The starting design is a nanobody of 119 residues, modelled against a protein with a Ser-Thr-rich glycosyl-phosphatidyl-inositol-anchored membrane family domain, from the fungal order Agaricales. The target sequence may be just one domain of that protein. Every structure and binding effect described here is computed, and none is measured.

Target: MKFFATLLASSFTVATVAAQFGSALVINTPARLVEGQSALLTWSGGVAPYELSVQAGNAPGKTLEDLGKQDGTSFTWQVDIAAGTSVEFEVVDSAGSVAQSAAVTIQ

Starting design: EVQLVESGGGVVQPGGSLRLSCAASGSTFDFYLMAWYRQAPGKQRELVALILSSGWTNSADSVKGRFTISRVNAKDTVYLQMNSLRPEDTALYYCYMLTYEGEERLDYWGQGTLVTVSS

Predicted starting complex, target first:
């Protein structure tokens, strides 16, 4: 979707969108994932609530685990996917934005 | 290449119902996300409802309880059932699909179908 090139942005999306929050949805890549341990997943921006999921790292869009509806911007995930598996994280916000992390191989 | 074909738009009285459909053609790939957006004259395009391949759905507060997005399995078709229509629902409604080809993120837009709610 080519959103920002469509209009003279200043006059329309204006103040209501820029009010108080970073607008871009971004999910952070965890530094390390270990099977059997927990990992803190964090993201920022977008419009709550969110849907968080674990995707196959080499096949995004193939959901390995649905972590469900999130009202906040963090989730402590109990890593229950086998070591050796490449995963990435995706978050979808209530405005339809989708953000994804880089792939990480579970140790 | 995927093409999205919308249908079901038209003119309806306030309180009426319409059902929009969007069929993906030229591909049998499962979508990751399909959605309906709308754009009224002089306004920005806004999300109306979305459905993920997992079955999770969400809709804008302004239409919650009145509009329902649903999927027809095996046809790569989504519907937007619009009930209790109001004049402020008048807009051009677009189908949107997000999919992946390998690791590449691909998005597609339909041409839009016009919904006019007026007495």
């Amino acid at each position: 979707m080519k959103f920002f090139a469509t209009l003279l942005a200043s006059s329309f999306t204006v103040a209501t969108v820029a009010a108080q929050f970073g607008s871009a949805l971004v999910i952070n890549t965890p530094a390390r994932l270990v099977e059997g341990q927990s990992a803190l997943l964090t993201w920022s921006g977008g419009v709550a609530p969110y849907e968080l999921s674990v995707q196959a790292g080499n096949a995004p869009g193939k959901t390995l685990e649905d972590l469900g509806k999130q009202d906040g911007t963090s989730f402590t995930w109990q890593v229950d996917i086998a070591a050796g598996t490449s995963v990435e994280f995706e978050v979808v916000d209530s405005a339809g934005s989708v953000a994804q992390s880089a792939a990480v191989t579970i140790q | 290449e995927v093409q999205l074909v919308e249908s079901g738009g038209g003119v309806v009285q306030p309180g009426g119902s319409l059902r929009l459909s969007c069929a993906a053609s030229g591909s049998t790939f499962d979508f990751y996300l399909m959605a309906w957006y709308r754009q009224a004259p002089g306004k920005q395009r806004e999300l109306v409802a979305l459905i993920l391949s997992s079955g999770w759905t969400n809709s804008a507060d302004s239409v919650k309880g009145r509009f329902t997005i649903s999927r027809v399995n095996a046809k790569d078709t989504v519907y937007l059932q619009m009930n209790s229509l109001r004049p402020e629902d008048t807009a051009l409604y677009y189908c949107y699909m997000l999919t992946y080809e390998g690791e590449e993120r691909l998005d597609y837009w339909g041409q839009g179908t016009l919904v006019t709610v007026s007495s």

Residues are numbered sequentially along each chain, not by an antibody scheme. The nanobody sits across several target strands and their neighboring loops. Its CDR1 residue Y32 lies against the target's G61, E90, V92 and V98 and hydrogen-bonds to E90. From CDR2, L52 rests on the target's E51 and V92, and W56 hydrogen-bonds to E51. In CDR3, L98 and R105 meet the target's V98, while Y100 covers its P60 and G61. Framework residue L47 touches the target's A95.

Each step makes one or two swaps in the working design, the best binder so far.

## Step 1: Y100V and R105Q

The binder's Y100 covers the target's P60 and G61 and hydrogen-bonds to E90 and Q100. Its R105 lies against the target's V98 and bonds to that residue's backbone.

With Y100V and R105Q, predicted binding goes down sharply, and both swaps are dropped. No reliable pose emerges. Valine has neither ring nor hydroxyl, and glutamine is shorter than arginine, so either loss could be responsible.

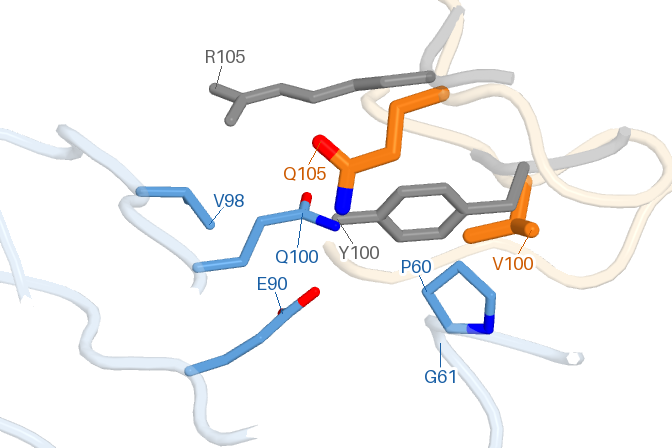
Y100V and R105Q on the earlier pose near target P60, G61, E90, V98 and Q100, with old side chains gray, new ones orange and target residues blue. Each close-up shows one of several predicted models, with close polar atoms joined by dashes; some don't hold up in repeat predictions, and the text doesn't count them.

## Step 2: S53D

The binder's S53, in CDR2, has no consistent contact with the target. This swap gives it a negative charge.

Given S53D, the model expects improved binding, and the swap joins the working design. The pose shifts, and D53 just brushes the target's G61. So faint a contact does not explain the gain, which may come from the way the binder reseats.

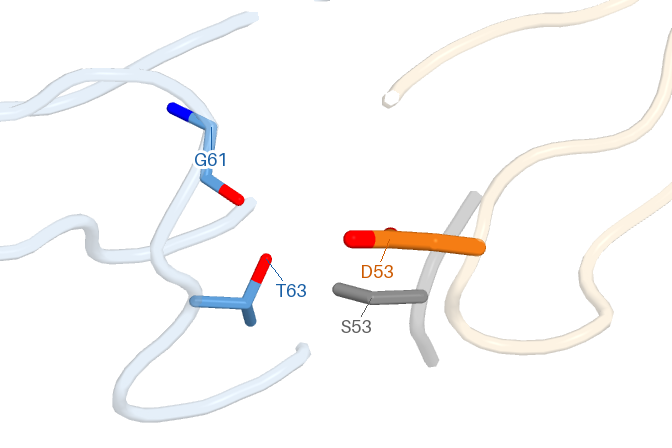
S53D beside target G61 and T63.

## Step 3: L98F and E103D

In CDR3, L98 rests on the target's V98. The binder's E103 lies against the target's N58, close to the like-charged E88.

The binder with L98F and E103D is predicted to be a far weaker hit than the working design, and it is set aside. It has no dependable pose. Phenylalanine may crowd a spot that fits leucine, or the shorter aspartate may place its charge badly.

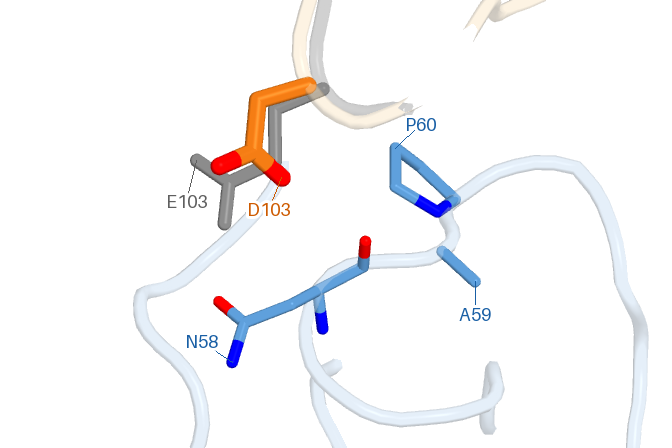
E103D on the earlier pose, with target N58, A59 and P60.

## Step 4: W56Y and E103R

The binder's W56 lies against the target's Y50 and E51 and hydrogen-bonds to E51. The second swap reverses the charge of E103, near the target's E88.

It seems that W56Y with E103R is inconsequential for predicted binding, so neither is kept. In a shifted pose, Y56 touches only E51 and makes no hydrogen bond. R103 rests on the target's P60 and bonds to the backbone of G57, while the binder's N58 loses its packing against the target's S94. Gains and losses may simply cancel.

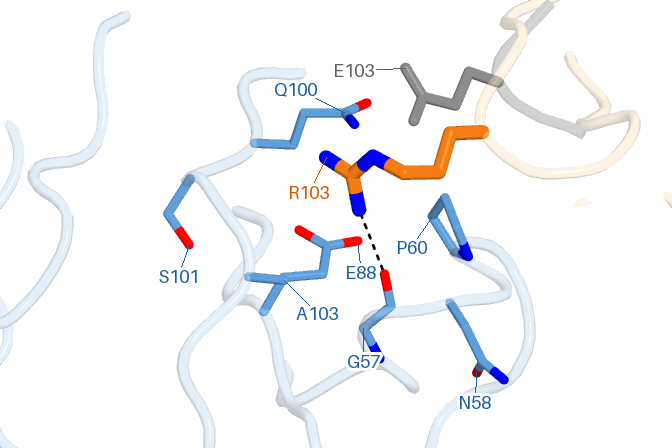
E103R among target G57, N58, P60, E88 and Q100.

## Step 5: N58D

The binder's N58, in CDR2, sits against the target's S94 and hydrogen-bonds to it. Aspartate has nearly the same shape but carries a charge.

N58D is predicted to weaken binding greatly and is discarded. The model cannot place this variant with confidence. Aspartate lacks asparagine's hydrogen-bond donor, and its charge may be unwelcome on a surface that includes the target's acidic E51 and D93.

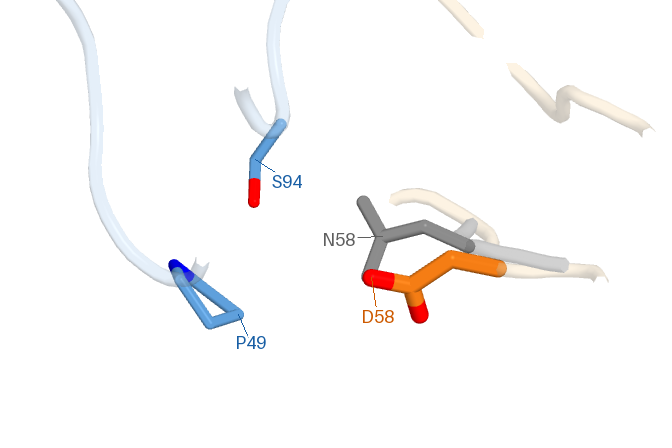
Binder swap N58D on the earlier pose, with target P49 and S94.

## Step 6: S54A and Y100E

The binder's S54 only grazes the target's D66. Its Y100 covers the target's P60 and G61 and bonds to E90.

With S54A and Y100E, computed binding falls steeply, and the working design stands. There is no trustworthy pose. Glutamate would remove the ring and face the target's E90 with a like charge, making Y100E the likelier cause, though S54A is not tested separately.

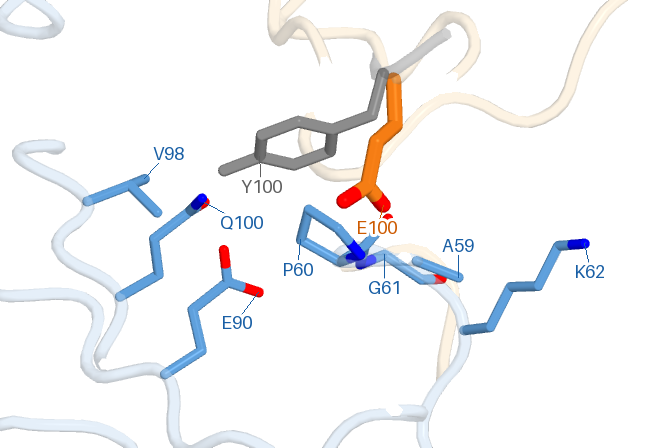
Y100E on the earlier pose, with target P60, G61, E90 and Q100.

## Step 7: G102L

The binder's G102, in CDR3, lightly touches the target loop formed by N58, A59 and P60. Leucine adds a bulky side chain where there was none.

Given G102L, the model expects diminished binding, and glycine stays. The pose shifts and L102 finds no lasting contact, although the binder's Y100 now packs against the target's Q100. Glycine may permit a bend in CDR3, or a close approach, that leucine does not.

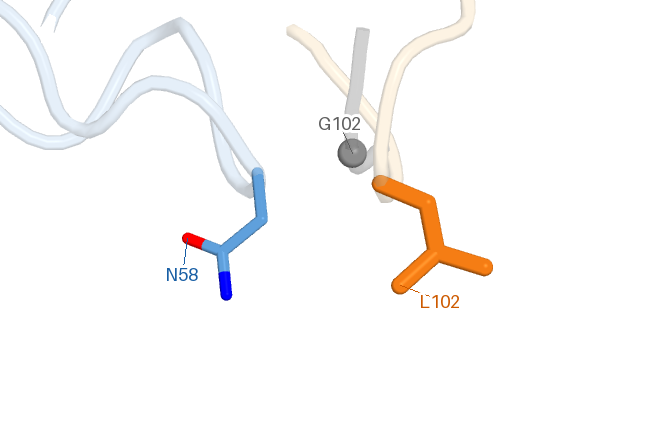
G102L near target N58, with the old binder laid onto the new pose.

## Step 8: E103L

This swap removes the charge of the binder's E103, which rests on the target's N58 near E88.

The binder with E103L is predicted to be comparable to the working design, which keeps its glutamate. The pose moves, and L103 lies against the target's N58 and P60. Together with step 4, this suggests that the nearby like charges cost little.

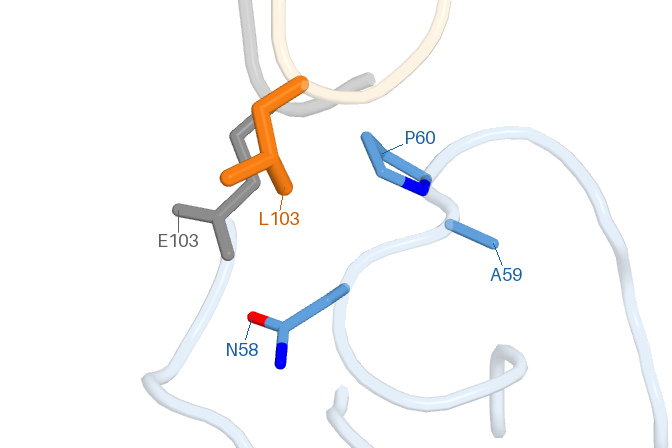
E103L beside target N58, A59 and P60.

## Step 9: Y96M and R105H

The binder's Y96 has no regular contact with the target, while R105 hydrogen-bonds to the backbone of the target's V98.

Y96M with R105H appears strongly unfavorable to predicted binding, and the pair is dropped. M96 makes no steady contact either, and H105 touches V98 without the backbone bond. The pose shifts, and the binder's Y32 loses its bond to the target's E90. Histidine may be too short to stand in for arginine, though Y96M could also disturb the binder's own packing.

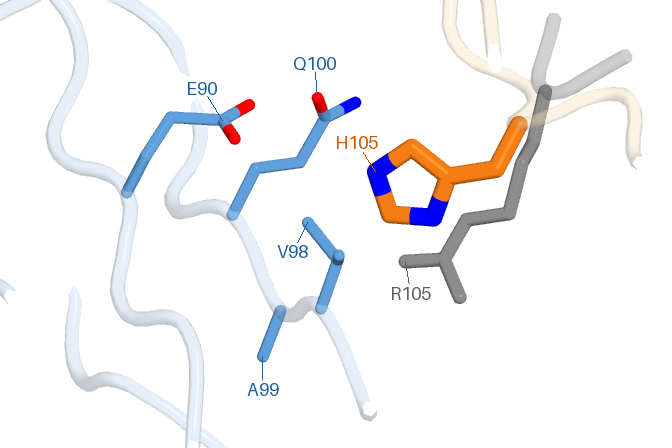
R105H near target E90, V98, A99 and Q100, with the old binder laid onto the new pose.

## Step 10: Y32G and Y100F

Both binder tyrosines hydrogen-bond to the target's E90. Y32 also lies against G61, E90 and V92, and Y100 against P60 and G61.

Y32G with Y100F is predicted to weaken binding severely, so both tyrosines stay. No convincing pose is found. The pair removes both hydroxyls that meet E90, along with the entire ring at position 32, so it cannot show whether phenylalanine alone would serve at 100.

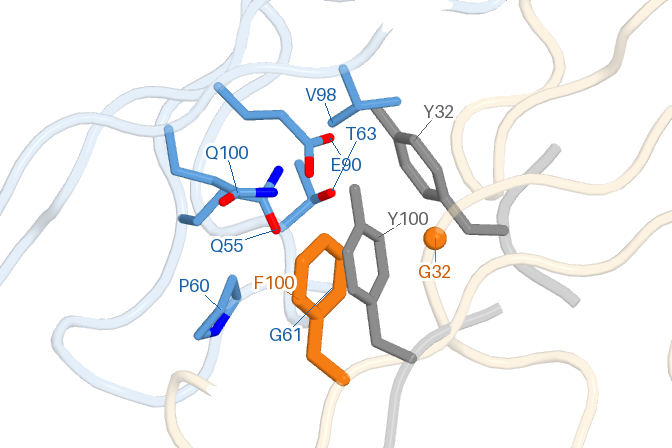
Y32G and Y100F with target P60, G61, E90, V98 and Q100.

## Step 11: W56Y and N58H

In CDR2, W56 touches the target's Y50 and bonds to E51, while the binder's N58 bonds to and rests on the target's S94.

With W56Y and N58H, predicted binding goes up, and both enter the working design alongside S53D. H58 keeps the bond and packing at S94 and also reaches the target's P49. Y56 retains only its packing on E51, and as the pose shifts, the binder's Y32 leaves the target's V92.

Histidine can hydrogen-bond like asparagine while offering a flat ring to proline. That makes it a plausible source of the gain, especially as W56Y brought no net benefit in step 4, but neither swap is tested alone.

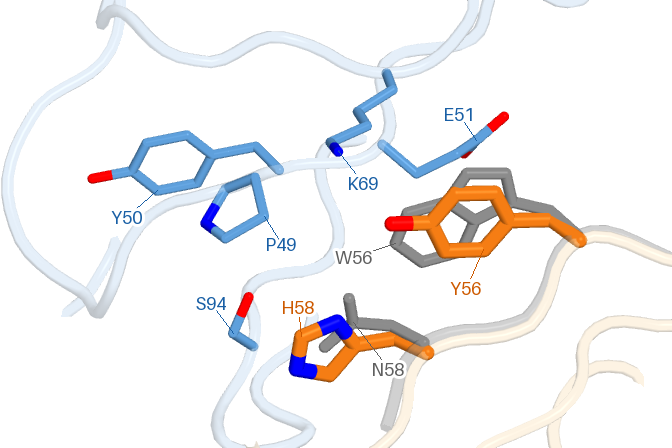
Binder swaps W56Y and N58H with target P49, Y50, E51 and S94.

## Step 12: L33I and E103N

The binder's L33, in CDR1, skims the target's V92, G96 and V98. Its E103 still rests on the target's N58.

Given L33I and E103N, the model expects diminished binding, and neither is kept. Yet I33 packs against V92, N103 adds a hydrogen bond to the target's N58, and the binder's R105 gains packing on V98. These contacts do not explain the decline, a reminder that added contacts need not improve a prediction.

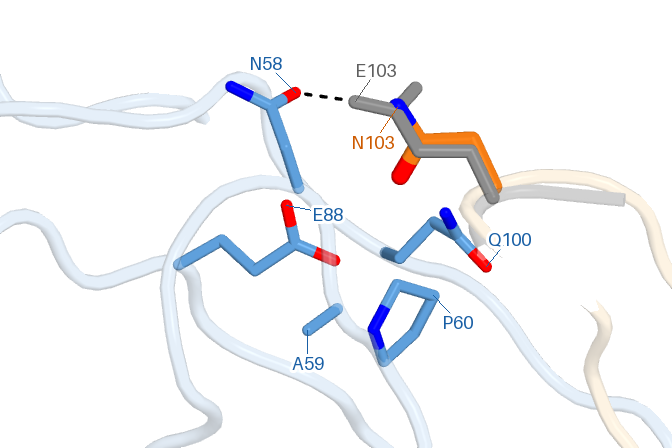
E103N near target N58, P60 and E88, with the old binder laid onto the new pose.

## Step 13: D53Y and G102N

The binder's D53 brushes the target's G61, and its G102 skims the target's N58, A59 and P60. Both swaps add bulk.

The binder with D53Y and G102N is a much weaker predicted hit and is set aside. Its placement is uncertain. It gives up both the aspartate that helped in step 2 and the glycine favored in step 7, so either change may matter.

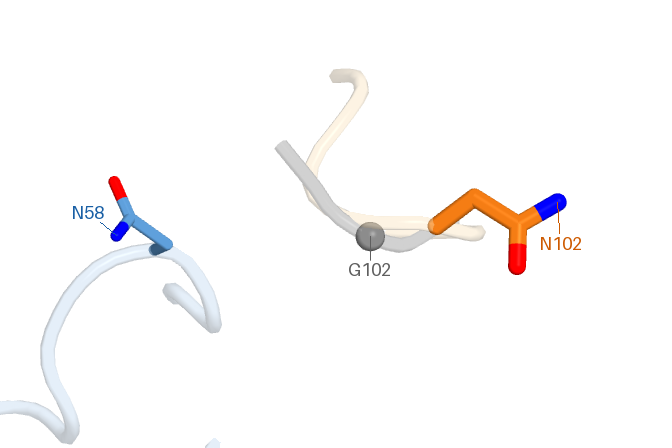
G102N on the earlier pose, near target N58.

## Step 14: L52Y and E103T

The binder's L52 sits against the target's E51 and V92, and its E103 against the target's N58.

L52Y with E103T seems highly unfavorable to computed binding, and the working design is unchanged. The model settles on no clear pose. Tyrosine may be too large for the space leucine fills, although the short, branched threonine could also upset CDR3.

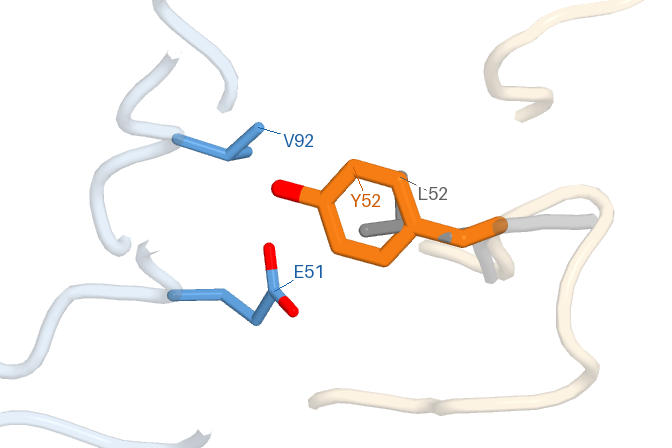
L52Y on the earlier pose, with target E51 and V92.

## Step 15: R105G

This swap removes the side chain of the binder's R105, which hydrogen-bonds to the backbone of the target's V98.

R105G is predicted to weaken binding drastically, and arginine stays. No credible pose remains. Here the effect belongs to one position, and it fits the declines with glutamine and histidine in steps 1 and 9. Arginine's long reach to the target backbone probably matters, and glycine may also loosen the loop.

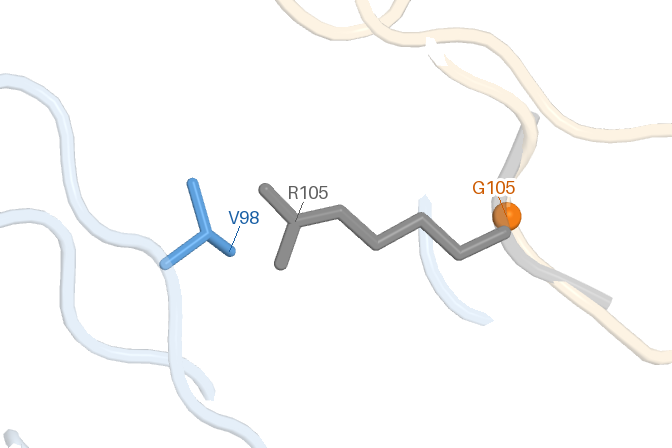
R105G on the earlier pose, with target V98.

## Step 16: Y100D and G102L

The binder's Y100 now lies against the target's P60, G61 and Q100 and bonds to E90 and Q100. Nearby, G102 grazes the same target loop.

With Y100D and G102L, predicted binding drops far below that of the working design, and the pair is discarded. No firm pose is obtained. G102L alone was a smaller setback in an earlier working design, suggesting that aspartate adds a penalty, perhaps by trading the ring for a negative charge near E90.

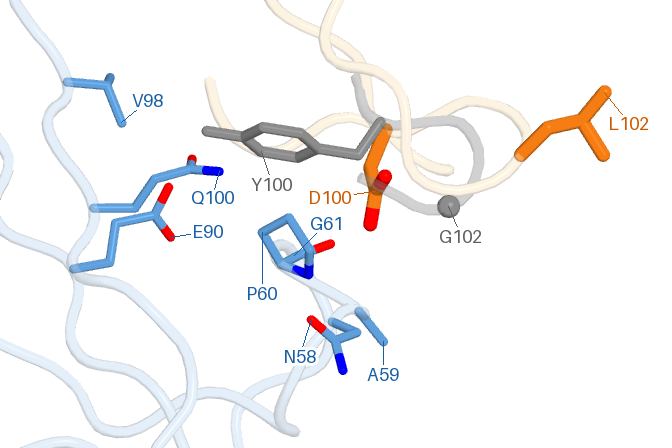
Y100D and G102L on the earlier pose, with target N58, P60, G61, E90 and Q100.

## Step 17: Y100D and E103D

These swaps shorten two binder side chains: Y100, which bridges the target's P60 loop and E90, and E103, which touches the target's N58.

Given Y100D and E103D, the model expects greatly diminished binding, so neither is carried forward. It finds no reliable way to seat the variant. Aspartate at 100 could neither cover the loop nor donate a hydrogen bond to E90, though E103D also appeared in the steep decline of step 3.

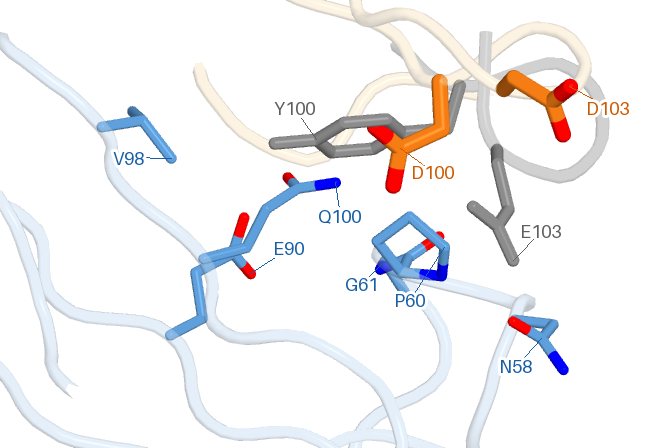
Y100D and E103D on the earlier pose, with target N58, P60, E90 and Q100.

## Step 18: Y100S and E103D

Serine keeps a hydroxyl in place of the binder's Y100, which bonds to the target's E90 and Q100. E103, against the target's N58, is again shortened.

The binder with Y100S and E103D is predicted to be far weaker, and the working design stands. The pose is again unresolved. Serine is uncharged, so repulsion at position 100 cannot be the whole story. The lost ring and reach are a likely common cause, with E103D still a possible contributor.

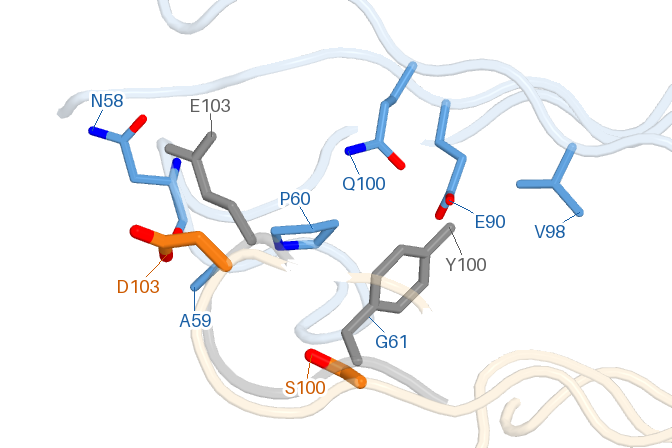
Y100S and E103D on the earlier pose, with target N58, P60, G61, E90 and Q100.

## The resulting design

The best design carries S53D, W56Y and N58H, all in CDR2. Its predicted binding is far better than that of the starting design, and its modelled interface is moderately confident.

Final design: EVQLVESGGGVVQPGGSLRLSCAASGSTFDFYLMAWYRQAPGKQRELVALILDSGYTHSADSVKGRFTISRVNAKDTVYLQMNSLRPEDTALYYCYMLTYEGEERLDYWGQGTLVTVSS

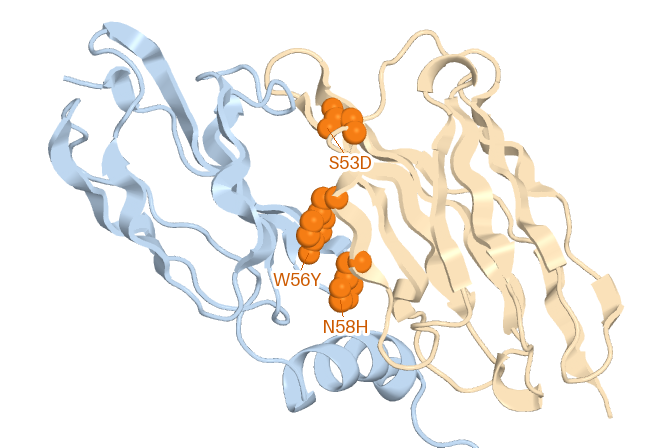
The whole final complex, with the target pale blue, the binder pale orange and the side chains that differ from the start as orange spheres.

## What this target wants

The predictions favor tyrosines at binder positions 32 and 100, with rings against the target's loop around G61 and hydroxyls reaching E90. Every variant lacking either fares far worse, though each also carries a second swap. The evidence is more direct for arginine at 105, bonded to the backbone of the target's V98, and for glycine at 102.

In CDR2, the predictions favor aspartate at 53, and tyrosine at 56 paired with histidine at 58, which meets the target's P49 and S94. Binder leucines 47, 52 and 98 supply packing against the target's A95, V92 and V98 respectively, and framework Y37 bonds to the backbone of A95. Position 103 accepts leucine, or arginine alongside W56Y, without predicted gain, while shorter polar residues there appear only in poorer pairs.

The predictions argue against aspartate at binder position 58, bulk at 102 and shortening 105. More tentatively, they argue against small or acidic residues at 100 and aromatic rings in place of the leucines at 52 and 98.